Researcher: The surface in question is a patch of helix, strand and proline-rich loop on a bacterial SgcJ/EcaC family oxidoreductase, covered by a nanobody.

The target is MTQHNSRSKDETEILALIERWAQAVRNEDRATIREAHDADMLMFDVPPPFLSRGLDAYMATWEPFFSMAEKPVAFHFHDVEITAGEDVAFATAVGNCVYFDPKGQRQPLQFRLTMGLRKIDGRWRVMHEHHSVPAED

The starting nanobody, numbered sequentially along its chain, is EVQLVESGGGLVQAGGSLRLFCAASGFTLSDYVVAWLRQAPGKRREWVALITKDGRTVYADSVKDRFTISRDNAKNTVSLQMNSLKPEDTAIYFCARYEDLISSLWGQGTQVTVSS

Predicted structure:
Amino acid sequence: MTQHNSRSKDETEILALIERWAQAVRNEDRATIREAHDADMLMFDVPPPFLSRGLDAYMATWEPFFSMAEKPVAFHFHDVEITAGEDVAFATAVGNCVYFDPKGQRQPLQFRLTMGLRKIDGRWRVMHEHHSVPAED
Amino acid sequence: EVQLVESGGGLVQAGGSLRLFCAASGFTLSDYVVAWLRQAPGKRREWVALITKDGRTVYADSVKDRFTISRDNAKNTVSLQMNSLKPEDTAIYFCARYEDLISSLWGQGTQVTVSS
């Protein structure tokens, strides 16, 4: 009983975290983007580098995106699924954004999100974020 | 022809300084986000610093307060001033231009070796 209520509350909190984060990205609100993440988090992103360890490196991954993004920034998720334990959780979702390539062509992009989260001091924080697209032949 | 060429690498003693340059040809460097990355022996290529189109700079924790990225629009270059160098800074240093969200243009790299 308590475990089921905790998961339901935890899933609601994680959904709110994801939406607050996505809205911060749409607003280019770097302080709020940073706030959701642990200082020692790990990021796997679509463009290089191979990985980014730590919050400063993670925040740097947003600069190419903001430089190329259609304004106002489109950054939305659907098909959000959350599996939450007591103090560890993961989420998956499908994301959509829009950018302009170097030729100035508008490029809608669909990508996959995986998040790993830990509950620290009663608060969920993002420990891992993975943005991916399928490999092309 | 569109190219990035790194220069300024070399051998330096610990505590010393070195300035790397990334020169662009065939395009205007200030129109792009430009980053420095490095690859130490036996390690994966890691991010070091970047500069945005509007001049914001961001640094990896391991180099913060020791390295400074800057851009010279007149010379069409980005540079990396490296102070208080340590043996763990030994690496091949690359500059990269982000082309879109899935690809980057890279230079060939310049070797930096820091002796103790």

Modeller: None of these binders has been made or assayed, so every structure and binding effect is a prediction.

Researcher: What does L50M/L101I do to target engagement?

Modeller: It probably weakens it. Binder L50 in CDR2 lies against target A60 and E63, and L101 in CDR3 against target F65, M68 and Y99. The mutant cannot be placed reliably. Both replacements stay hydrophobic, so shape may matter, though neither can be blamed alone.

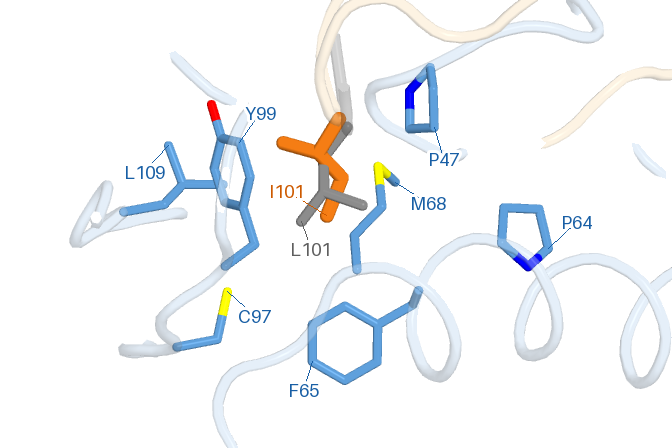
L101I near target F65, M68 and Y99, with the old side chain gray, the new one orange and target residues blue. Throughout, dashed lines are the polar contacts of just the one model drawn; the discussion ignores those that don't recur across predictions.

Researcher: Would the binder do better or worse with Y98F?

Modeller: Worse, by prediction. Binder Y98 in CDR3 touches target P64 and hydrogen-bonds to the backbone of target P48. Phenylalanine lacks the hydroxyl, which may matter in this starting design, and no dependable pose emerges.

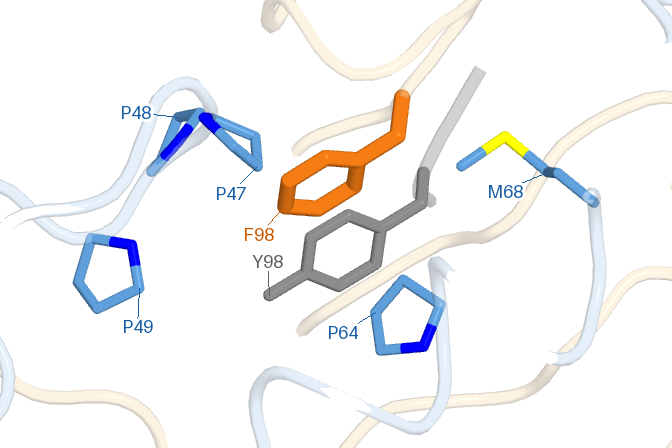
Y98F beside target P48 and P64.

Researcher: Is K53W a better, worse or equivalent binder?

Modeller: A worse one, as modelled. Binder K53 in CDR2 rests against target S67. With tryptophan the pose is uncertain, perhaps because a broad, rigid ring fits poorly there.

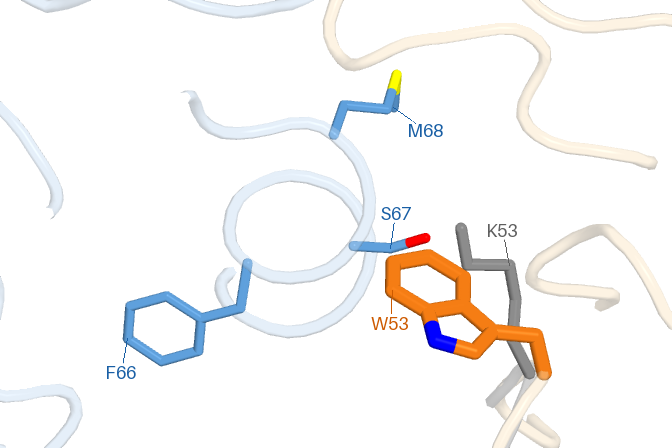
K53W laid onto the earlier design's pose, near target S67.

Researcher: If I skip L101F, do I miss a better binder?

Modeller: No, predicted binding declines. The aromatic ring may not fit where the binder's leucine meets target F65, M68 and Y99, but there is no trustworthy pose to confirm that.

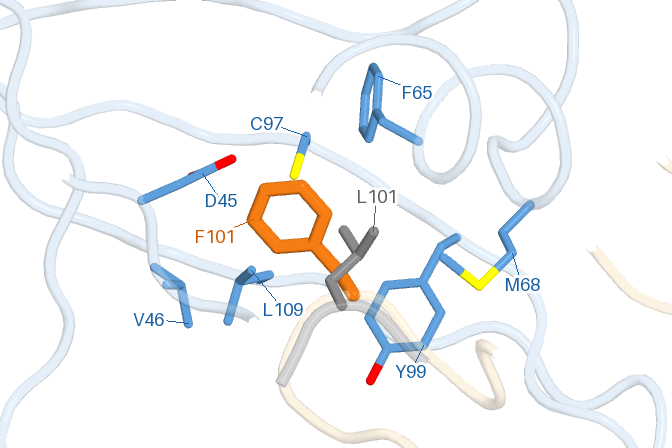
L101F among target F65, M68 and Y99.

Researcher: Is binding up, down or flat after K53A/S104L?

Modeller: Up, in the prediction, making this the best design so far. Binder A53 gives up lysine's contact with target S67. In CDR3, S104 only grazes target P48, whereas leucine settles against it, a natural nonpolar pairing. Binder Y98 also loses its hydrogen bond to that proline's backbone. The leucine plausibly helps, but the replacements aren't separated.

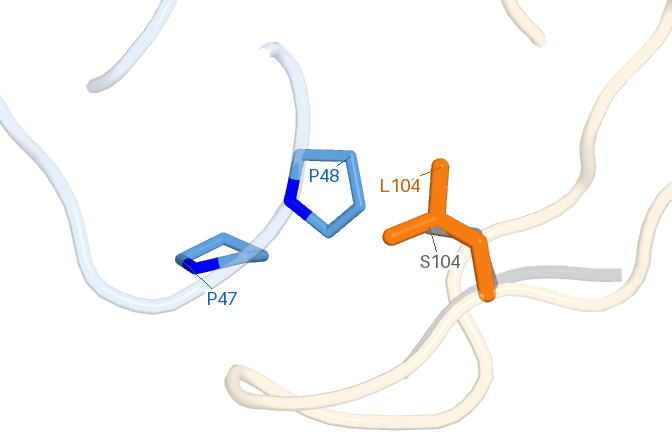
S104L beside target P47 and P48.

Researcher: Building on that, what follows from R56D/E99V?

Modeller: Probably much weaker engagement, with no reliable pose. Binder R56 in CDR2 forms a salt bridge with target E63, despite lying near the positive target R30. Aspartate would face E63 with a like charge. Binder E99 in CDR3 only brushes target M68 and P102, so I suspect the charge reversal more, without proof.

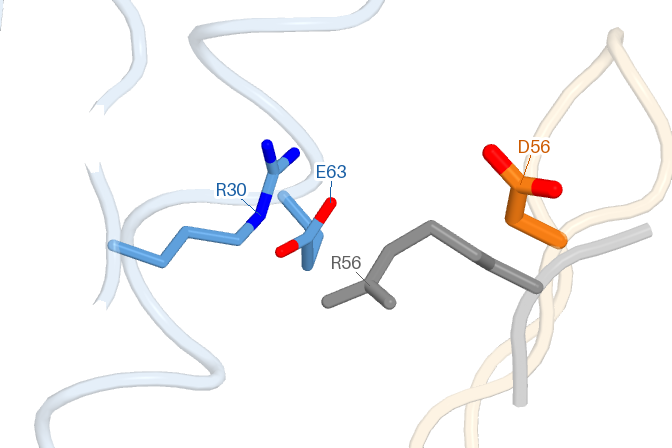
R56D near target R30 and E63.

Researcher: Better or worse with D100M/L101D?

Modeller: Far worse, the prediction says, and the binder's position is unresolved. In CDR3, binder D100 leans on target Y99, and L101 occupies the neighbouring hydrophobic patch. Burying aspartate there would be costly, though the methionine may contribute too.

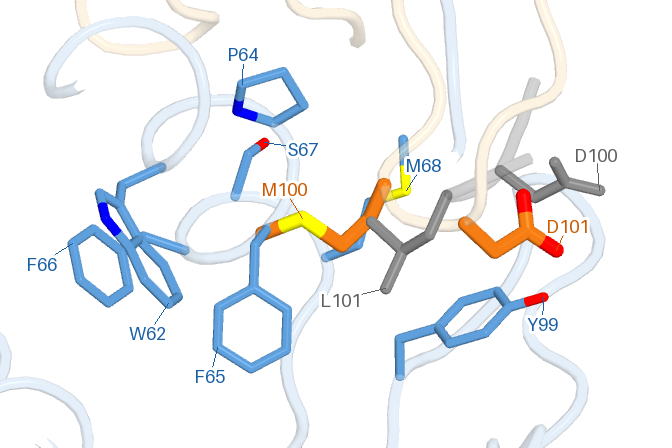
D100M/L101D laid onto the earlier design's pose, near target F65, M68 and Y99.

Researcher: How would you rate D100E/L101H?

Modeller: As a much worse predicted binder, again without a credible pose. Glutamate lengthens the binder's acid beside target Y99, while histidine brings a polar ring to target F65 and M68, which seem to suit leucine better.

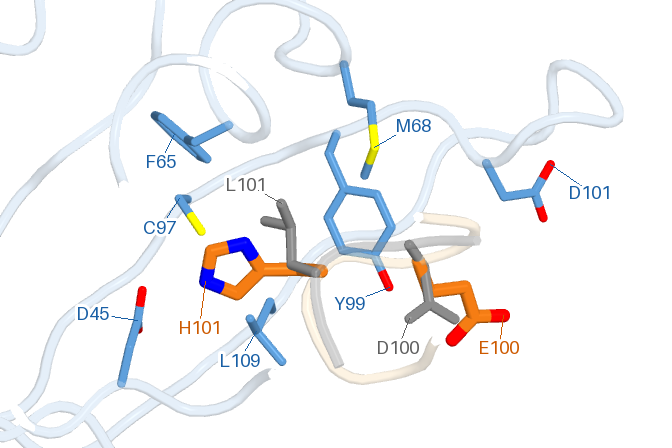
D100E/L101H near target F65, M68, Y99 and D101.

Researcher: Would leaving out Y59G/D100E cost me a better binder?

Modeller: No, binding is expected to fall. Binder Y59 in CDR2 skims target D56, while glycine makes no lasting contact and may loosen the strand. Binder E100 keeps touching target Y99 and adds a hydrogen bond to it, but approaches the like-charged target D101. Binder R56 also loses contact with target R30. Either replacement could be responsible.

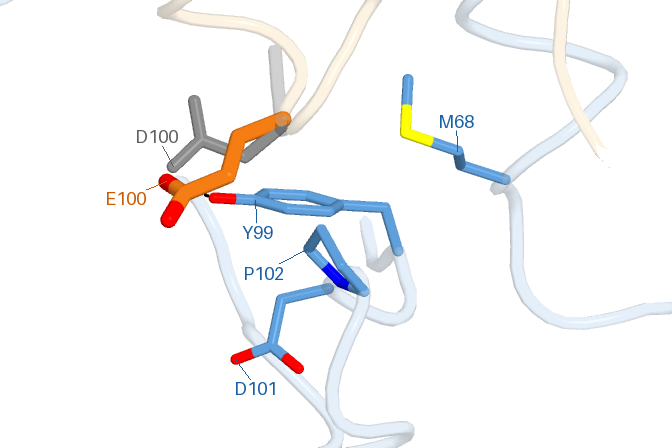
D100E near target Y99 and D101.

Researcher: Up, down or flat for A53L?

Modeller: Up, as computed, and it becomes the best design so far. Binder A53 has no stable contact, whereas L53 makes a backbone hydrogen bond to target S67. Nearby, binder L50 shifts from target A60 and E63 to P64, framework W47 trades target A57 for P49, and binder R56 lies closer against target E63. Since the new bond uses backbone, leucine may act by reseating CDR2.

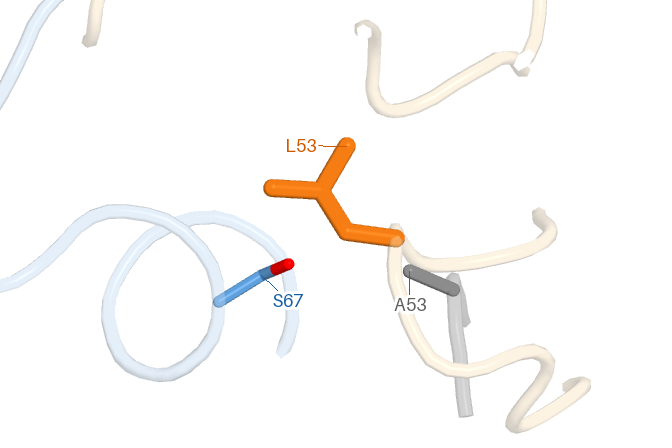
A53L beside target S67.

Researcher: What do you expect from V58D/D100W?

Modeller: Probably far weaker engagement. Binder V58 in CDR2 touches target A60 and E63, so aspartate would put one acid beside another. Tryptophan at binder position 100 adds considerable bulk by target Y99. Without a convincing pose, both explanations remain guesses.

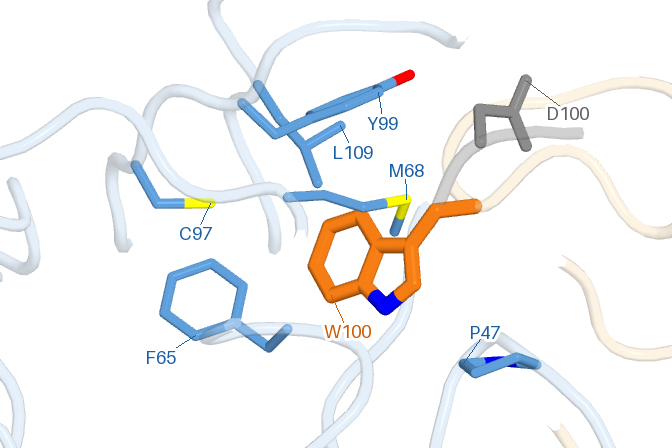
D100W near target F65, M68 and Y99.

Researcher: Does T52R/L101Y bind better or worse?

Modeller: Much worse, by prediction. Binder T52 in CDR2 touches target S67. Arginine keeps that contact, adds a hydrogen bond there and forms a salt bridge with target E63, but nears the positive target R30. Binder Y101 retains leucine's partners, which now include target L109, and adds target P47 and P64. Meanwhile, binder W47 loses target P49, and binder R56 fits less closely against E63. The larger side chains may disturb the fit, but the contacts alone don't explain so large a drop.

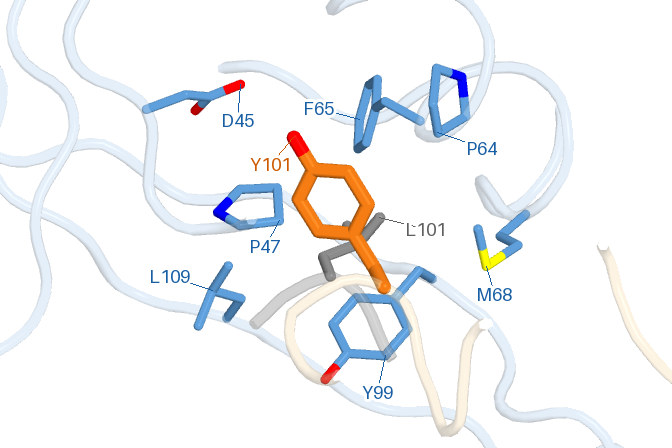
L101Y among target P47, P64, F65, M68, Y99 and L109.

Researcher: Better, worse or equivalent for D54E/Y98F?

Modeller: Better, as modelled, so this is now the best design so far. Binder D54 in CDR2 has no consistent contact, while the longer glutamate reaches target S67 and hydrogen-bonds to it. Binder F98 keeps tyrosine's contacts with target P47 and P64, and V33 in CDR1 gains target M68. Y98F alone looked harmful earlier, but the tyrosine's hydrogen bond has since gone, so the hydroxyl may now be dispensable. Neither replacement can claim the gain alone.

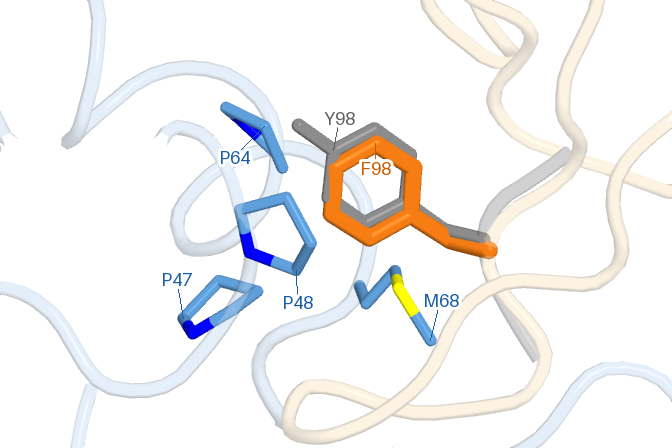
Y98F beside target P47 and P64.

Researcher: Would I lose a better binder by passing over D100F/I102F?

Modeller: No, predicted binding drops sharply. Binder F100 adds target D101 and Q107 to the existing Y99 contact. In CDR3, binder I102 touches target V46, L109 and V133, and phenylalanine loses V133. Two rings may be too bulky for this loop to seat well.

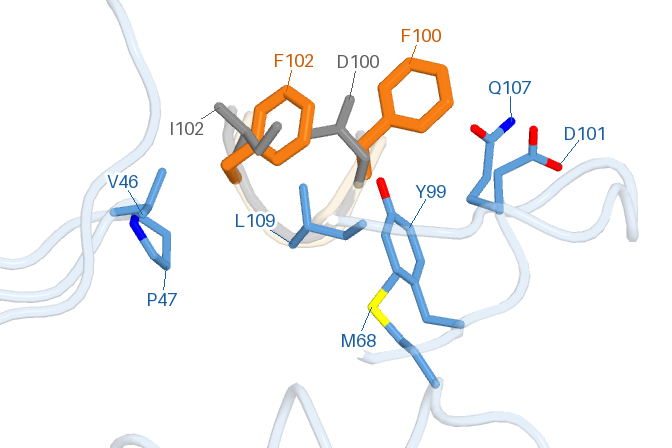
D100F/I102F near target V46, Y99, D101, Q107 and L109.

Researcher: Up, down or flat with L101M?

Modeller: About flat in the prediction, so leucine stays. Binder M101 keeps target F65 and Y99, gives up M68 and L109, and picks up P64. A flexible nonpolar chain seems able to adapt to this patch.

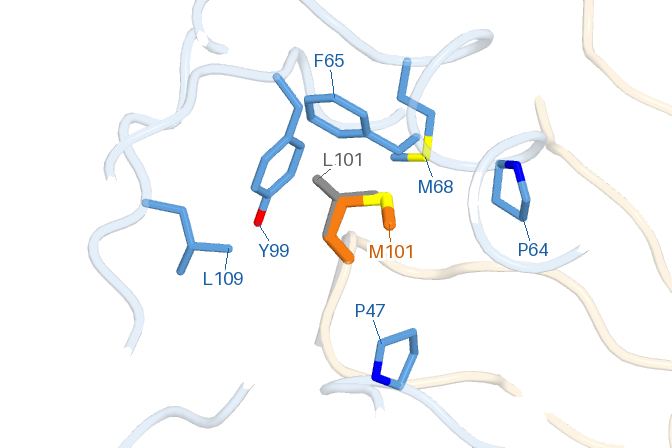
L101M among target P64, F65, M68 and Y99.

Researcher: What is the consequence of L50K?

Modeller: Probably much weaker engagement, with no well-defined pose. Binder L50 sits against target P64, and lysine would likely bury a charge on that nonpolar ring, a cost that nearby target E63 apparently doesn't offset.

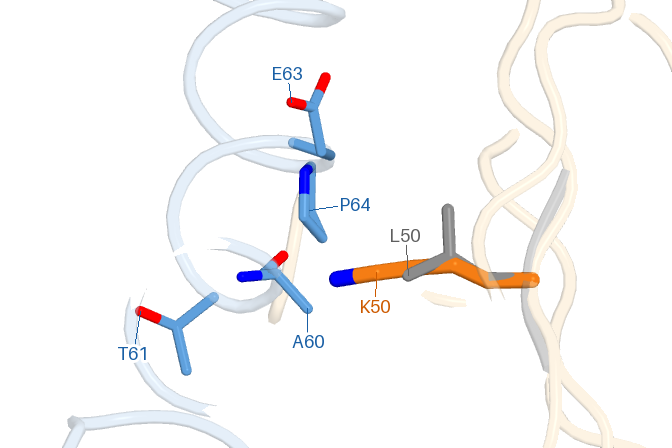
L50K laid onto the earlier design's pose, near target E63 and P64.

Researcher: Which design comes out best overall?

Modeller: The one carrying K53L/D54E/Y98F/S104L, predicted to bind far better than the start, with a confidently modelled interface.

Its sequence is EVQLVESGGGLVQAGGSLRLFCAASGFTLSDYVVAWLRQAPGKRREWVALITLEGRTVYADSVKDRFTISRDNAKNTVSLQMNSLKPEDTAIYFCARFEDLISLLWGQGTQVTVSS

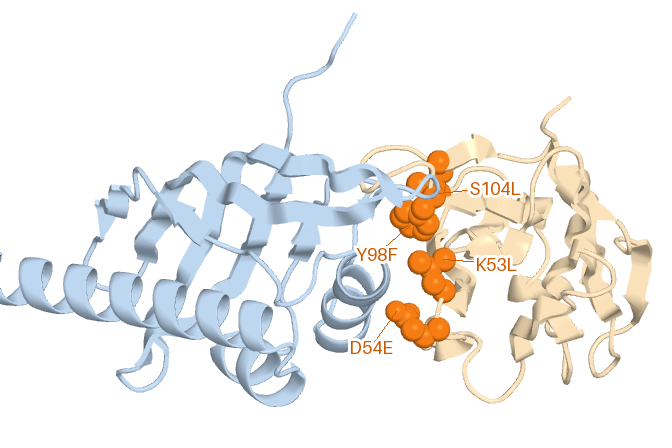
The final complex, with the target pale blue, the binder pale orange and side chains that differ from the start as orange spheres.

Researcher: So what does this target want from a binder?

Modeller: The predictions favor a largely nonpolar CDR3. That means leucine or methionine at binder 101 against target F65 and Y99, isoleucine at 102 against target V46, L109 and V133, a ring at 98 against target P47 and P64, and leucine at 104 beside framework W106 on target P48. In CDR2, they favor leucine at 50 on target P64, L53 and E54 by target S67, and R56 and V58 facing target E63.

They disfavor charge at binder 50 or 101, rings at 101, tryptophan at 53, acids facing target E63, and extra bulk at 100 and 102, although several of these appear only in paired replacements. Fit seems to matter more than simply adding contacts.